# Side-chain swaps in a minibinder against a cupin domain protein

The target is a cupin domain-containing protein from Pseudomonadota.

Target sequence: MDDRLSTFIDEADAYAQCEAAGYTAHKFDFPAEENEAHWHDFDSLTFVTSGVLTIFDVEKGTSYACGAGTKIIGQKGFAHREKSDGFSAIIGFAEDPATLTQPINKPLPVTL

Starting binder sequence: MSEEERKRRDKELVRRYLEIFWENAPAAVDTLKNTKNKKLKERLHKVLAKFIKADLNVSFISYKEAKEKAKEFLDLIEHYYRKDKALQQ

Computed backbone of the complex, before any changes:
Amino acid sequence: MDDRLSTFIDEADAYAQCEAAGYTAHKFDFPAEENEAHWHDFDSLTFVTSGVLTIFDVEKGTSYACGAGTKIIGQKGFAHREKSDGFSAIIGFAEDPATLTQPINKPLPVTL
Amino acid sequence: MSEEERKRRDKELVRRYLEIFWENAPAAVDTLKNTKNKKLKERLHKVLAKFIKADLNVSFISYKEAKEKAKEFLDLIEHYYRKDKALQQ
Repeated sequence: MDDRLSTFIDEADAYAQCEAAGYTAHKFDFPAEENEAHWHDFDSLTFVTSGVLTIFDVEKGTSYACGAGTKIIGQKGFAHREKSDGFSAIIGFAEDPATLTQPINKPLPVTL
Repeated sequence: MSEEERKRRDKELVRRYLEIFWENAPAAVDTLKNTKNKKLKERLHKVLAKFIKADLNVSFISYKEAKEKAKEFLDLIEHYYRKDKALQQ
């Protein structure tokens, strides 16, 4: 089992988990996309609420198809790539996005 | 052929406007923190929200909109530093 994956019950549970972690939560509806490998310099939680988000773990060379009810633990420095045909998620950010001065999606290599 | 190449080019242009946004993000944060101009603050918040969302996924914004928002972003910061900051001292 990959220790980056867990579960949640519903949107209220996702928001409650973000609040308990001290994270700022936002809901997004993402269009279909496949992005390039990237990393974040902050911790995050992603709670997939609809659709399927495929996460590619660059370091391990594995992928995970994450449907509704999947919680993804985004530890800072986690190098990943994403693909979906459209999905919705609640994302908890350890840093308030309105205070960021650096890109959210940073290119490889990881430079923590 | 050209449709997929055009989409790739458009995403590259959006990323270039994101670079302008991030290069000036420290000034934007300073402006939001210190401005007494409520209308400027509201407009700057809206532009920030657009670019943050586009950074998560470049498909959230067209390159035409990114160009327009980058200009507005820079104009708002310039207004603060050249006019509002001097008057608030």

Every structure and binding effect described here comes from computation, not from measurement.

1. D55R+L56P is predicted to bind worse than the start, our working design. In the binder's second helix, Asp55 hydrogen-bonds to the backbone of target Ile104 and Asn105, while Leu56 rests against target Phe28, Phe93 and Ile104. The variant cannot be placed reliably. Proline may disrupt the helix, but the two effects cannot be separated.

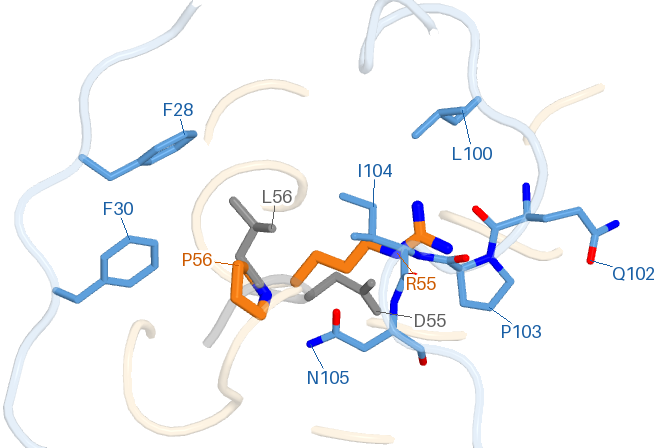
D55R+L56P overlaid on the earlier pose near target Phe28, Ile104 and Asn105, with old side chains gray, new ones orange and target residues blue. Only one of the repeated predictions is pictured each time, with dashes for its possible hydrogen bonds; a bond that most other predictions lack is treated as absent in the text.

2. D55W is predicted to destabilize the complex. Tryptophan replaces a small hydrogen-bond acceptor with a bulky ring, probably a poor match for the target backbone at Ile104 and Asn105. No dependable pose is available to check this.

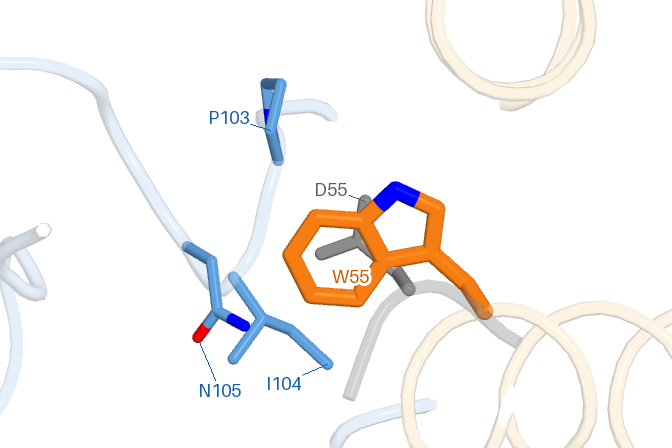
D55W overlaid on the earlier pose, beside target Pro103, Ile104 and Asn105.

3. With A25Y+I52A, predicted binding is worse. Binder Ala25 touches target Thr101, and binder Ile52 meets target Pro97. Tyrosine might crowd the first site, or alanine might leave a gap at the second, but the new arrangement is uncertain.

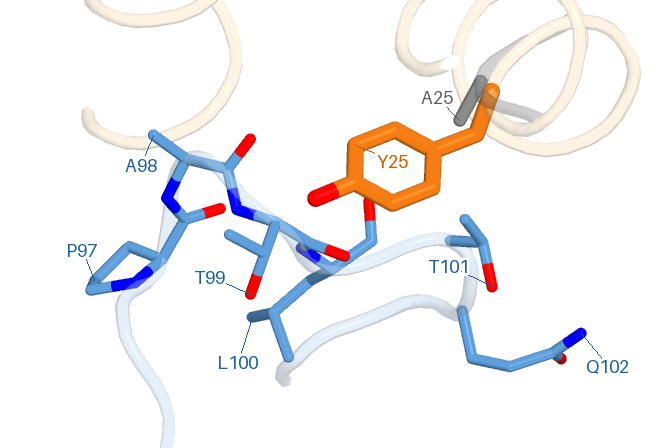
A25Y overlaid on the earlier pose, with target Pro97 through Gln102.

4. P26H is predicted to bind worse. Pro26, in the binder's first helix, lies against target Thr101. A larger, more polar ring may fit poorly there, although the modelling does not settle where histidine sits.

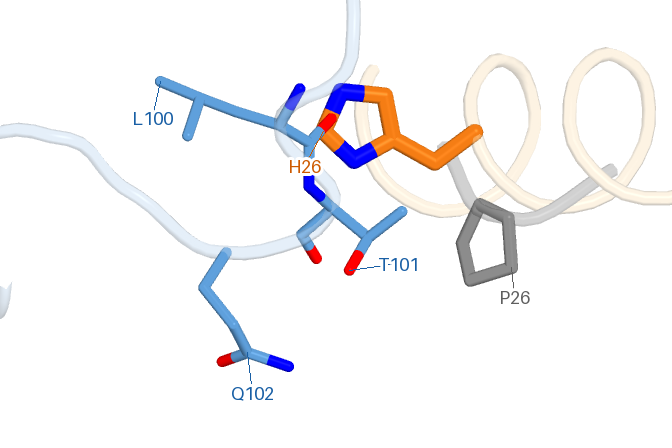
P26H overlaid on the earlier pose, near target Leu100, Thr101 and Gln102.

5. The swap V29A is predicted to destabilize the complex. Binder Val29 reaches from the first helix to target Thr99. Alanine may be too short to do so, though there is no trustworthy pose to show it.

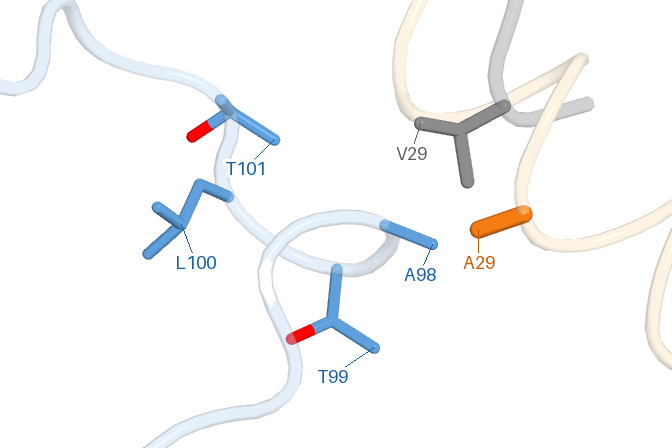
V29A with target Ala98 through Thr101.

6. For P26Q+D55Y, the prediction is worse binding. These swaps alter both the binder's contact with target Thr101 and the side chain that bonds to target Ile104 and Asn105. The variant's placement is unresolved, and either could be responsible.

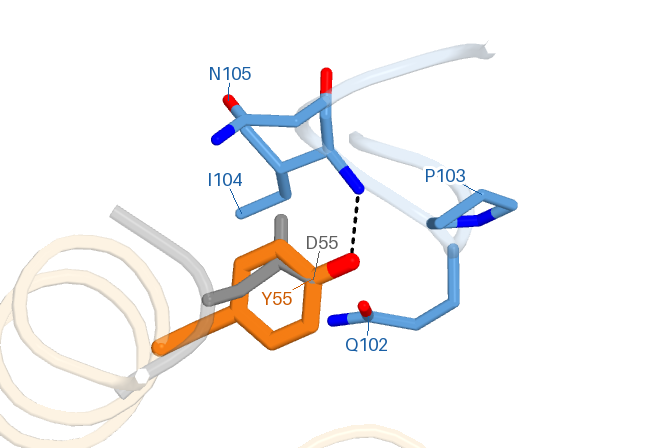
D55Y with target Gln102 through Asn105.

7. V29M+S59T is predicted to bind worse, so the start remains the working design. Methionine lengthens the side chain facing target Thr99, while threonine adds a methyl group where binder Ser59 hydrogen-bonds to target Glu33. Without a reliable structure, the cause stays open.

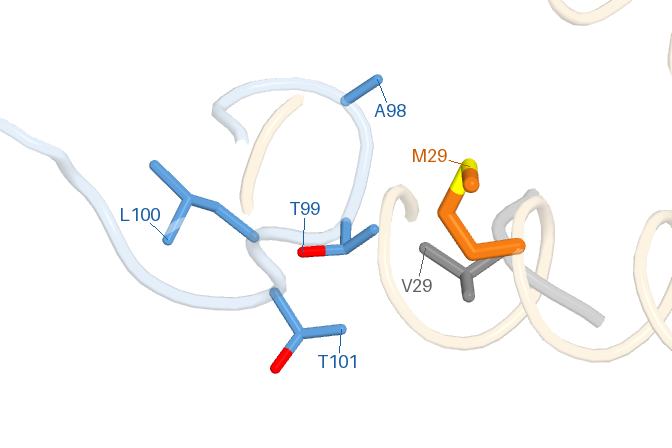
V29M overlaid on the earlier pose, with target Ala98 through Thr101.

8. F60I is predicted to stabilize the complex greatly and enters the working design. In the binder's loop, Phe60 lies against target Asp29, Phe30 and Pro31; isoleucine keeps Phe30 and Pro31. Binder Asn57 gains a hydrogen bond to the backbone of target Pro31, and binder Leu56 trades target Phe93 for Phe30. Removing the ring may let these neighbours settle more closely.

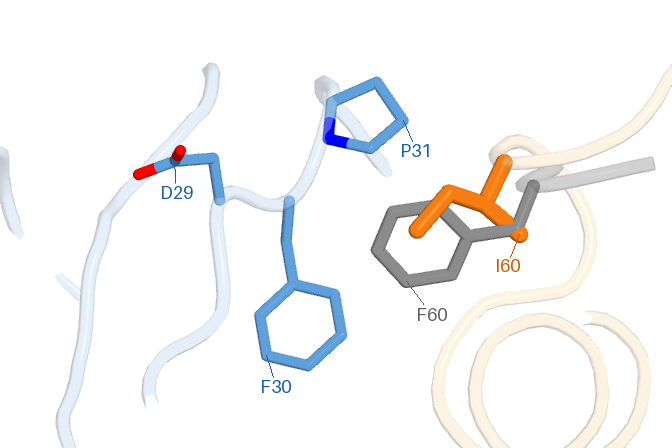
F60I with target Asp29, Phe30 and Pro31.

9. D55S is predicted to bind far worse and is set aside. Serine touches target Ile104 and keeps the bond from the binder's backbone to target Asn105, but aspartate's side-chain bonds to the backbone of both residues disappear. A new contact between binder Val29 and target Thr101 does not compensate. This version of the interface seems to depend on those bonds.

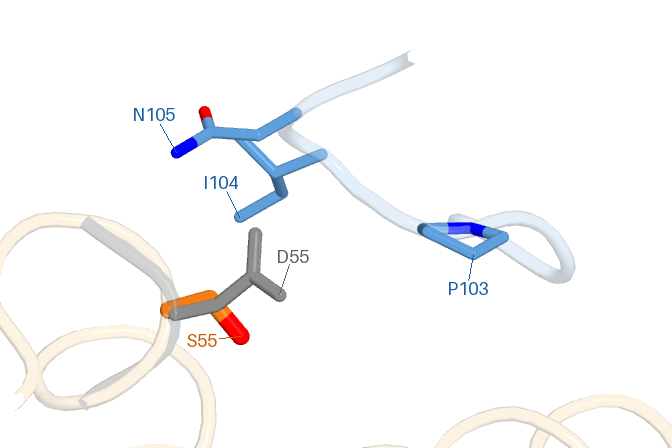
D55S with target Pro103, Ile104 and Asn105.

10. A49M is predicted to bind better, and we carry it forward. Ala49, in the binder's second helix, has no lasting contact with the target. Methionine reaches target His26 and Pro97, so its long, flexible side chain plausibly fills unused space between their rings. The gain comes even though binder Asp55 loses its bond to the backbone of target Asn105.

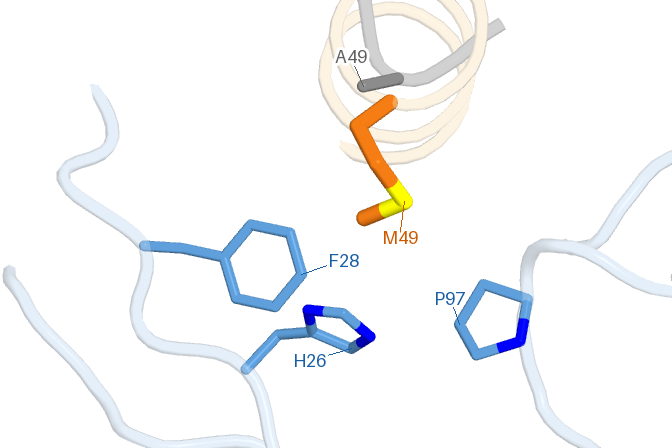
A49M with target His26, Phe28 and Pro97.

11. K53R leaves predicted binding about the same and is not kept. Like binder Lys53, arginine lies along target Phe28, and it adds a hydrogen bond to the backbone of target Lys27. Binder Ser59 now touches target Pro31, but the backbone of binder Asp55 lets go of target Asn105. Gains and losses may cancel.

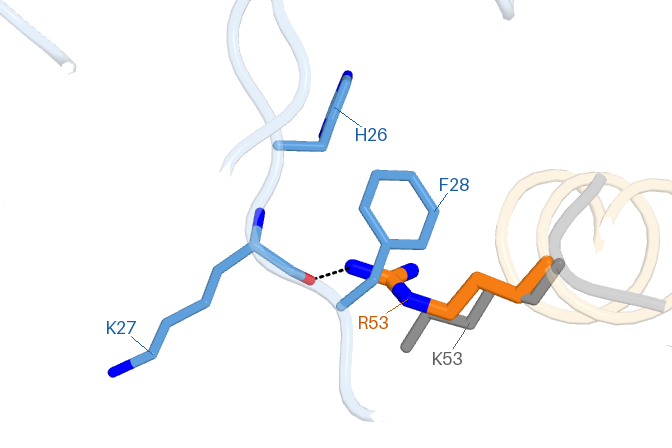
K53R with target His26, Lys27 and Phe28.

12. H45N+M49I is predicted to destabilize the complex. Binder position 45 only grazes target Ala98 with either side chain. At binder position 49, isoleucine loses target Pro97 and hardly reaches target His26, although binder Asp55 regains its bond to the backbone of target Asn105. Lost reach is the likelier cause, but neither swap is tested alone.

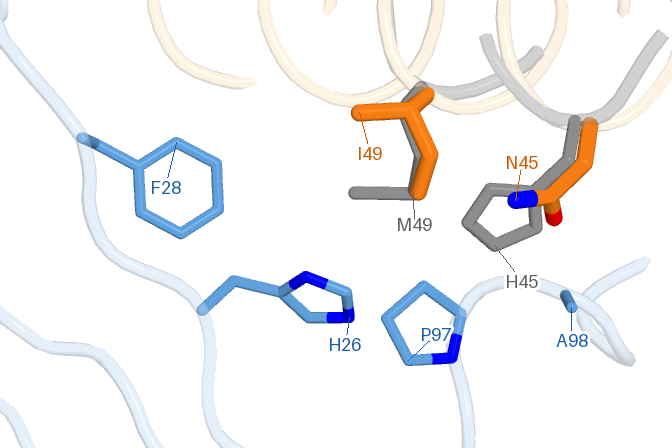
H45N+M49I with target His26, Phe28, Pro97 and Ala98.

13. With D55F, predicted binding is far worse. Aspartate's hydrogen bonds to target Ile104 and Asn105 vanish, and phenylalanine finds no stable partner. Binder Asn57 also loses target Pro31 and Glu33, while binder Lys33 gains target Thr99 and binder His45 gains target Asp96 and Ala98. The pattern suggests that the ring shifts how the binder sits.

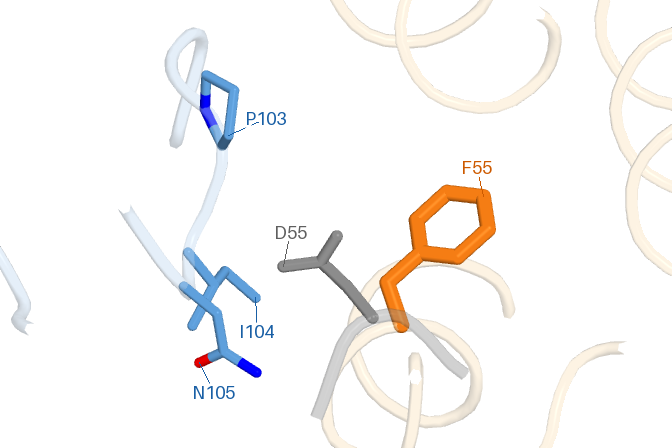
D55F with target Pro103, Ile104 and Asn105.

14. L48V+I60S is predicted to stabilize the complex and becomes the working design. Valine keeps leucine's contact with target Ala98, while serine only brushes target Phe30 and Pro31, where isoleucine was packed. The gains appear elsewhere: binder Met49 reaches target Phe28, and binder Lys53 meets target Phe30 and hydrogen-bonds to the backbone of target Asp29. Smaller side chains may let the second helix sit closer, though neither swap can take sole credit.

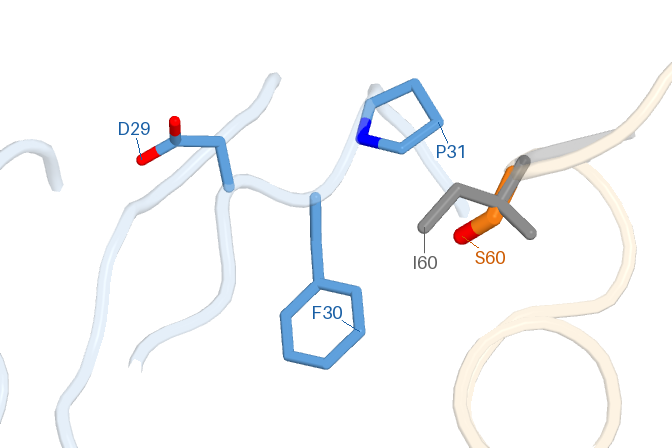
I60S with target Asp29, Phe30 and Pro31.

15. D55S, now on this working design, is predicted to bind about as well and is not adopted. Serine loses the bond to the backbone of target Ile104 but keeps its own backbone bond to target Asn105. Binder Val29 gains target Thr101, and binder Met49 loses target Phe28. The same swap is costly in variant 9; perhaps the aspartate now contributes less, and the rest of the helix more.

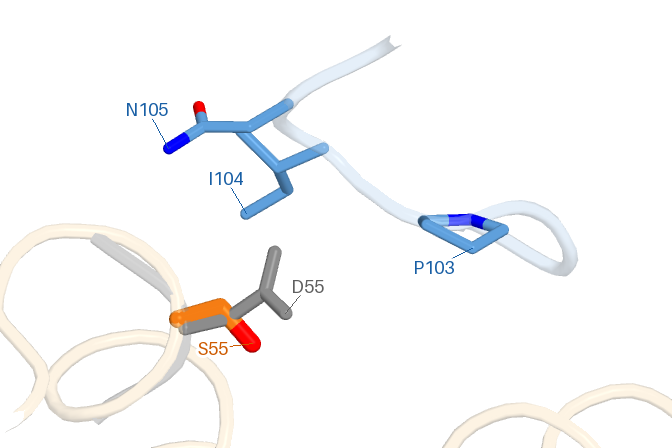
D55S beside target Pro103, Ile104 and Asn105.

16. M49V+S59K is predicted to bind worse. Valine holds target His26 and Phe28 but loses methionine's contact with target Pro97. Lysine gives up serine's hydrogen bond to target Glu33 and, despite its complementary charge, only skims that residue and neighbouring Pro31 and Ala32. Either loss could matter.

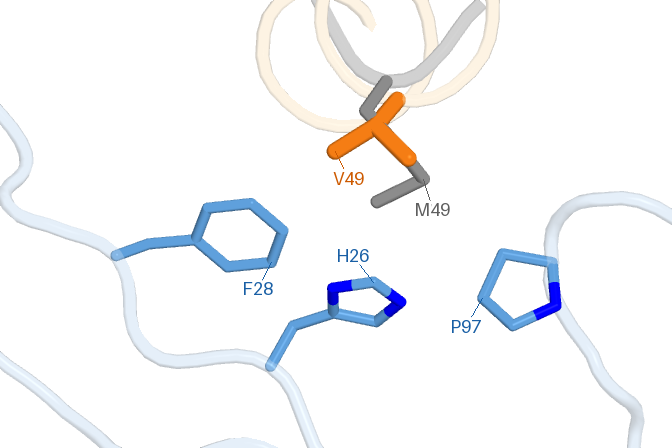
M49V with target His26, Phe28 and Pro97.

17. V29R makes little difference to predicted stability, so valine stays. Arginine keeps the contact with target Thr99, hydrogen-bonds to its backbone and extends to target Thr101, while binder Met49 picks up target Ala98. These added contacts do not explain the unchanged outcome.

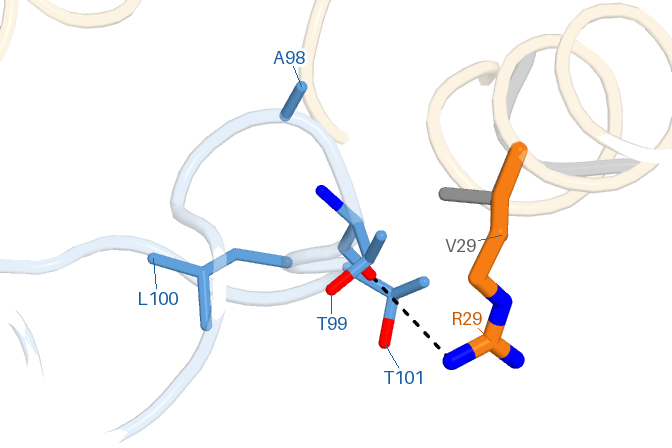
V29R with target Ala98 through Thr101.

18. S59E is predicted to bind about the same and is not kept. Glutamate rests against target Glu33 without serine's hydrogen bond, and the salt bridge from binder Lys11 to Glu33 is lost. Binder Asn57 and the backbone of binder Val58 bond to Glu33 instead, which may make up the difference.

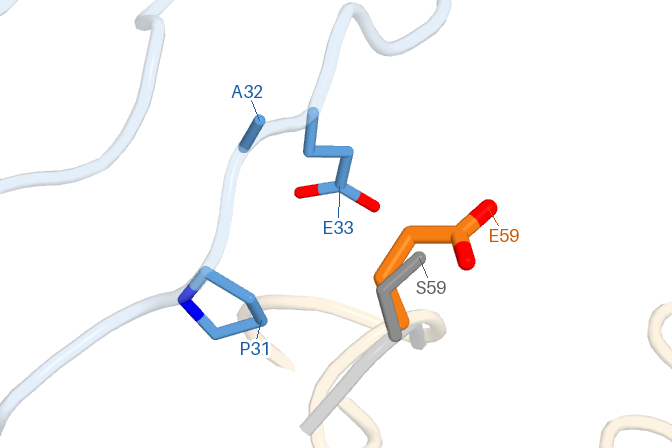
S59E with target Pro31, Ala32 and Glu33.

The best design overall is variant 14. It differs from the start by L48V+A49M+F60S and is predicted to bind far better, with a confidently modelled interface.

Final binder sequence: MSEEERKRRDKELVRRYLEIFWENAPAAVDTLKNTKNKKLKERLHKVVMKFIKADLNVSSISYKEAKEKAKEFLDLIEHYYRKDKALQQ

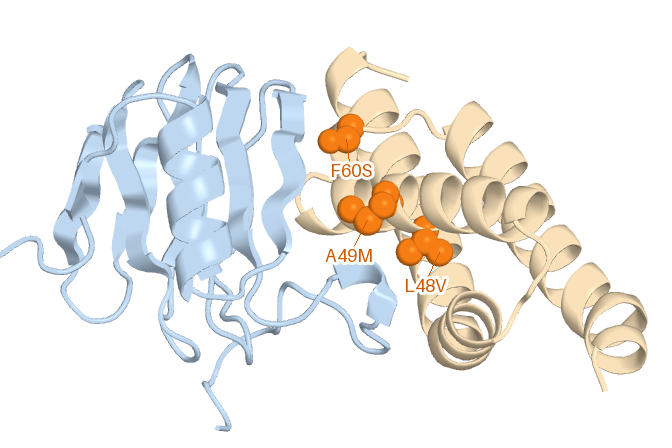
The whole final complex, with the target pale blue, the binder pale orange and the side chains that differ from the start as orange spheres.

So what does this target want from a binder? Along the second helix, the predictions favor nonpolar packing against the target's rings. Binder Met49 spans target His26, Phe28 and Pro97; binder Leu56 covers target Phe28, Phe30 and Ile104; and binder Val48 and Ile52 meet target Ala98 and Pro97, respectively. At binder position 53, lysine and arginine serve about equally. In the first helix, Trp22, never swapped, lies along target Leu100 through Ile104, while compact Ala25 and Pro26 face target Thr101. Binder position 29 accepts valine or arginine against target Thr99.

For polar contacts, the predictions favor aspartate at binder position 55, bonding to the target backbone, with serine tolerated only in the best design. Binder Asn57 bonds to the backbone of target Pro31, and binder Lys11 and Ser59 engage target Glu33, although that network can rearrange. At binder position 60, they favor something smaller than phenylalanine.

The swaps to avoid in the binder are aromatic rings at 55, histidine at 26 and alanine at 29. Proline at 56 and short, branched side chains at 49 also look unfavorable in the predictions, though they appear only alongside other swaps.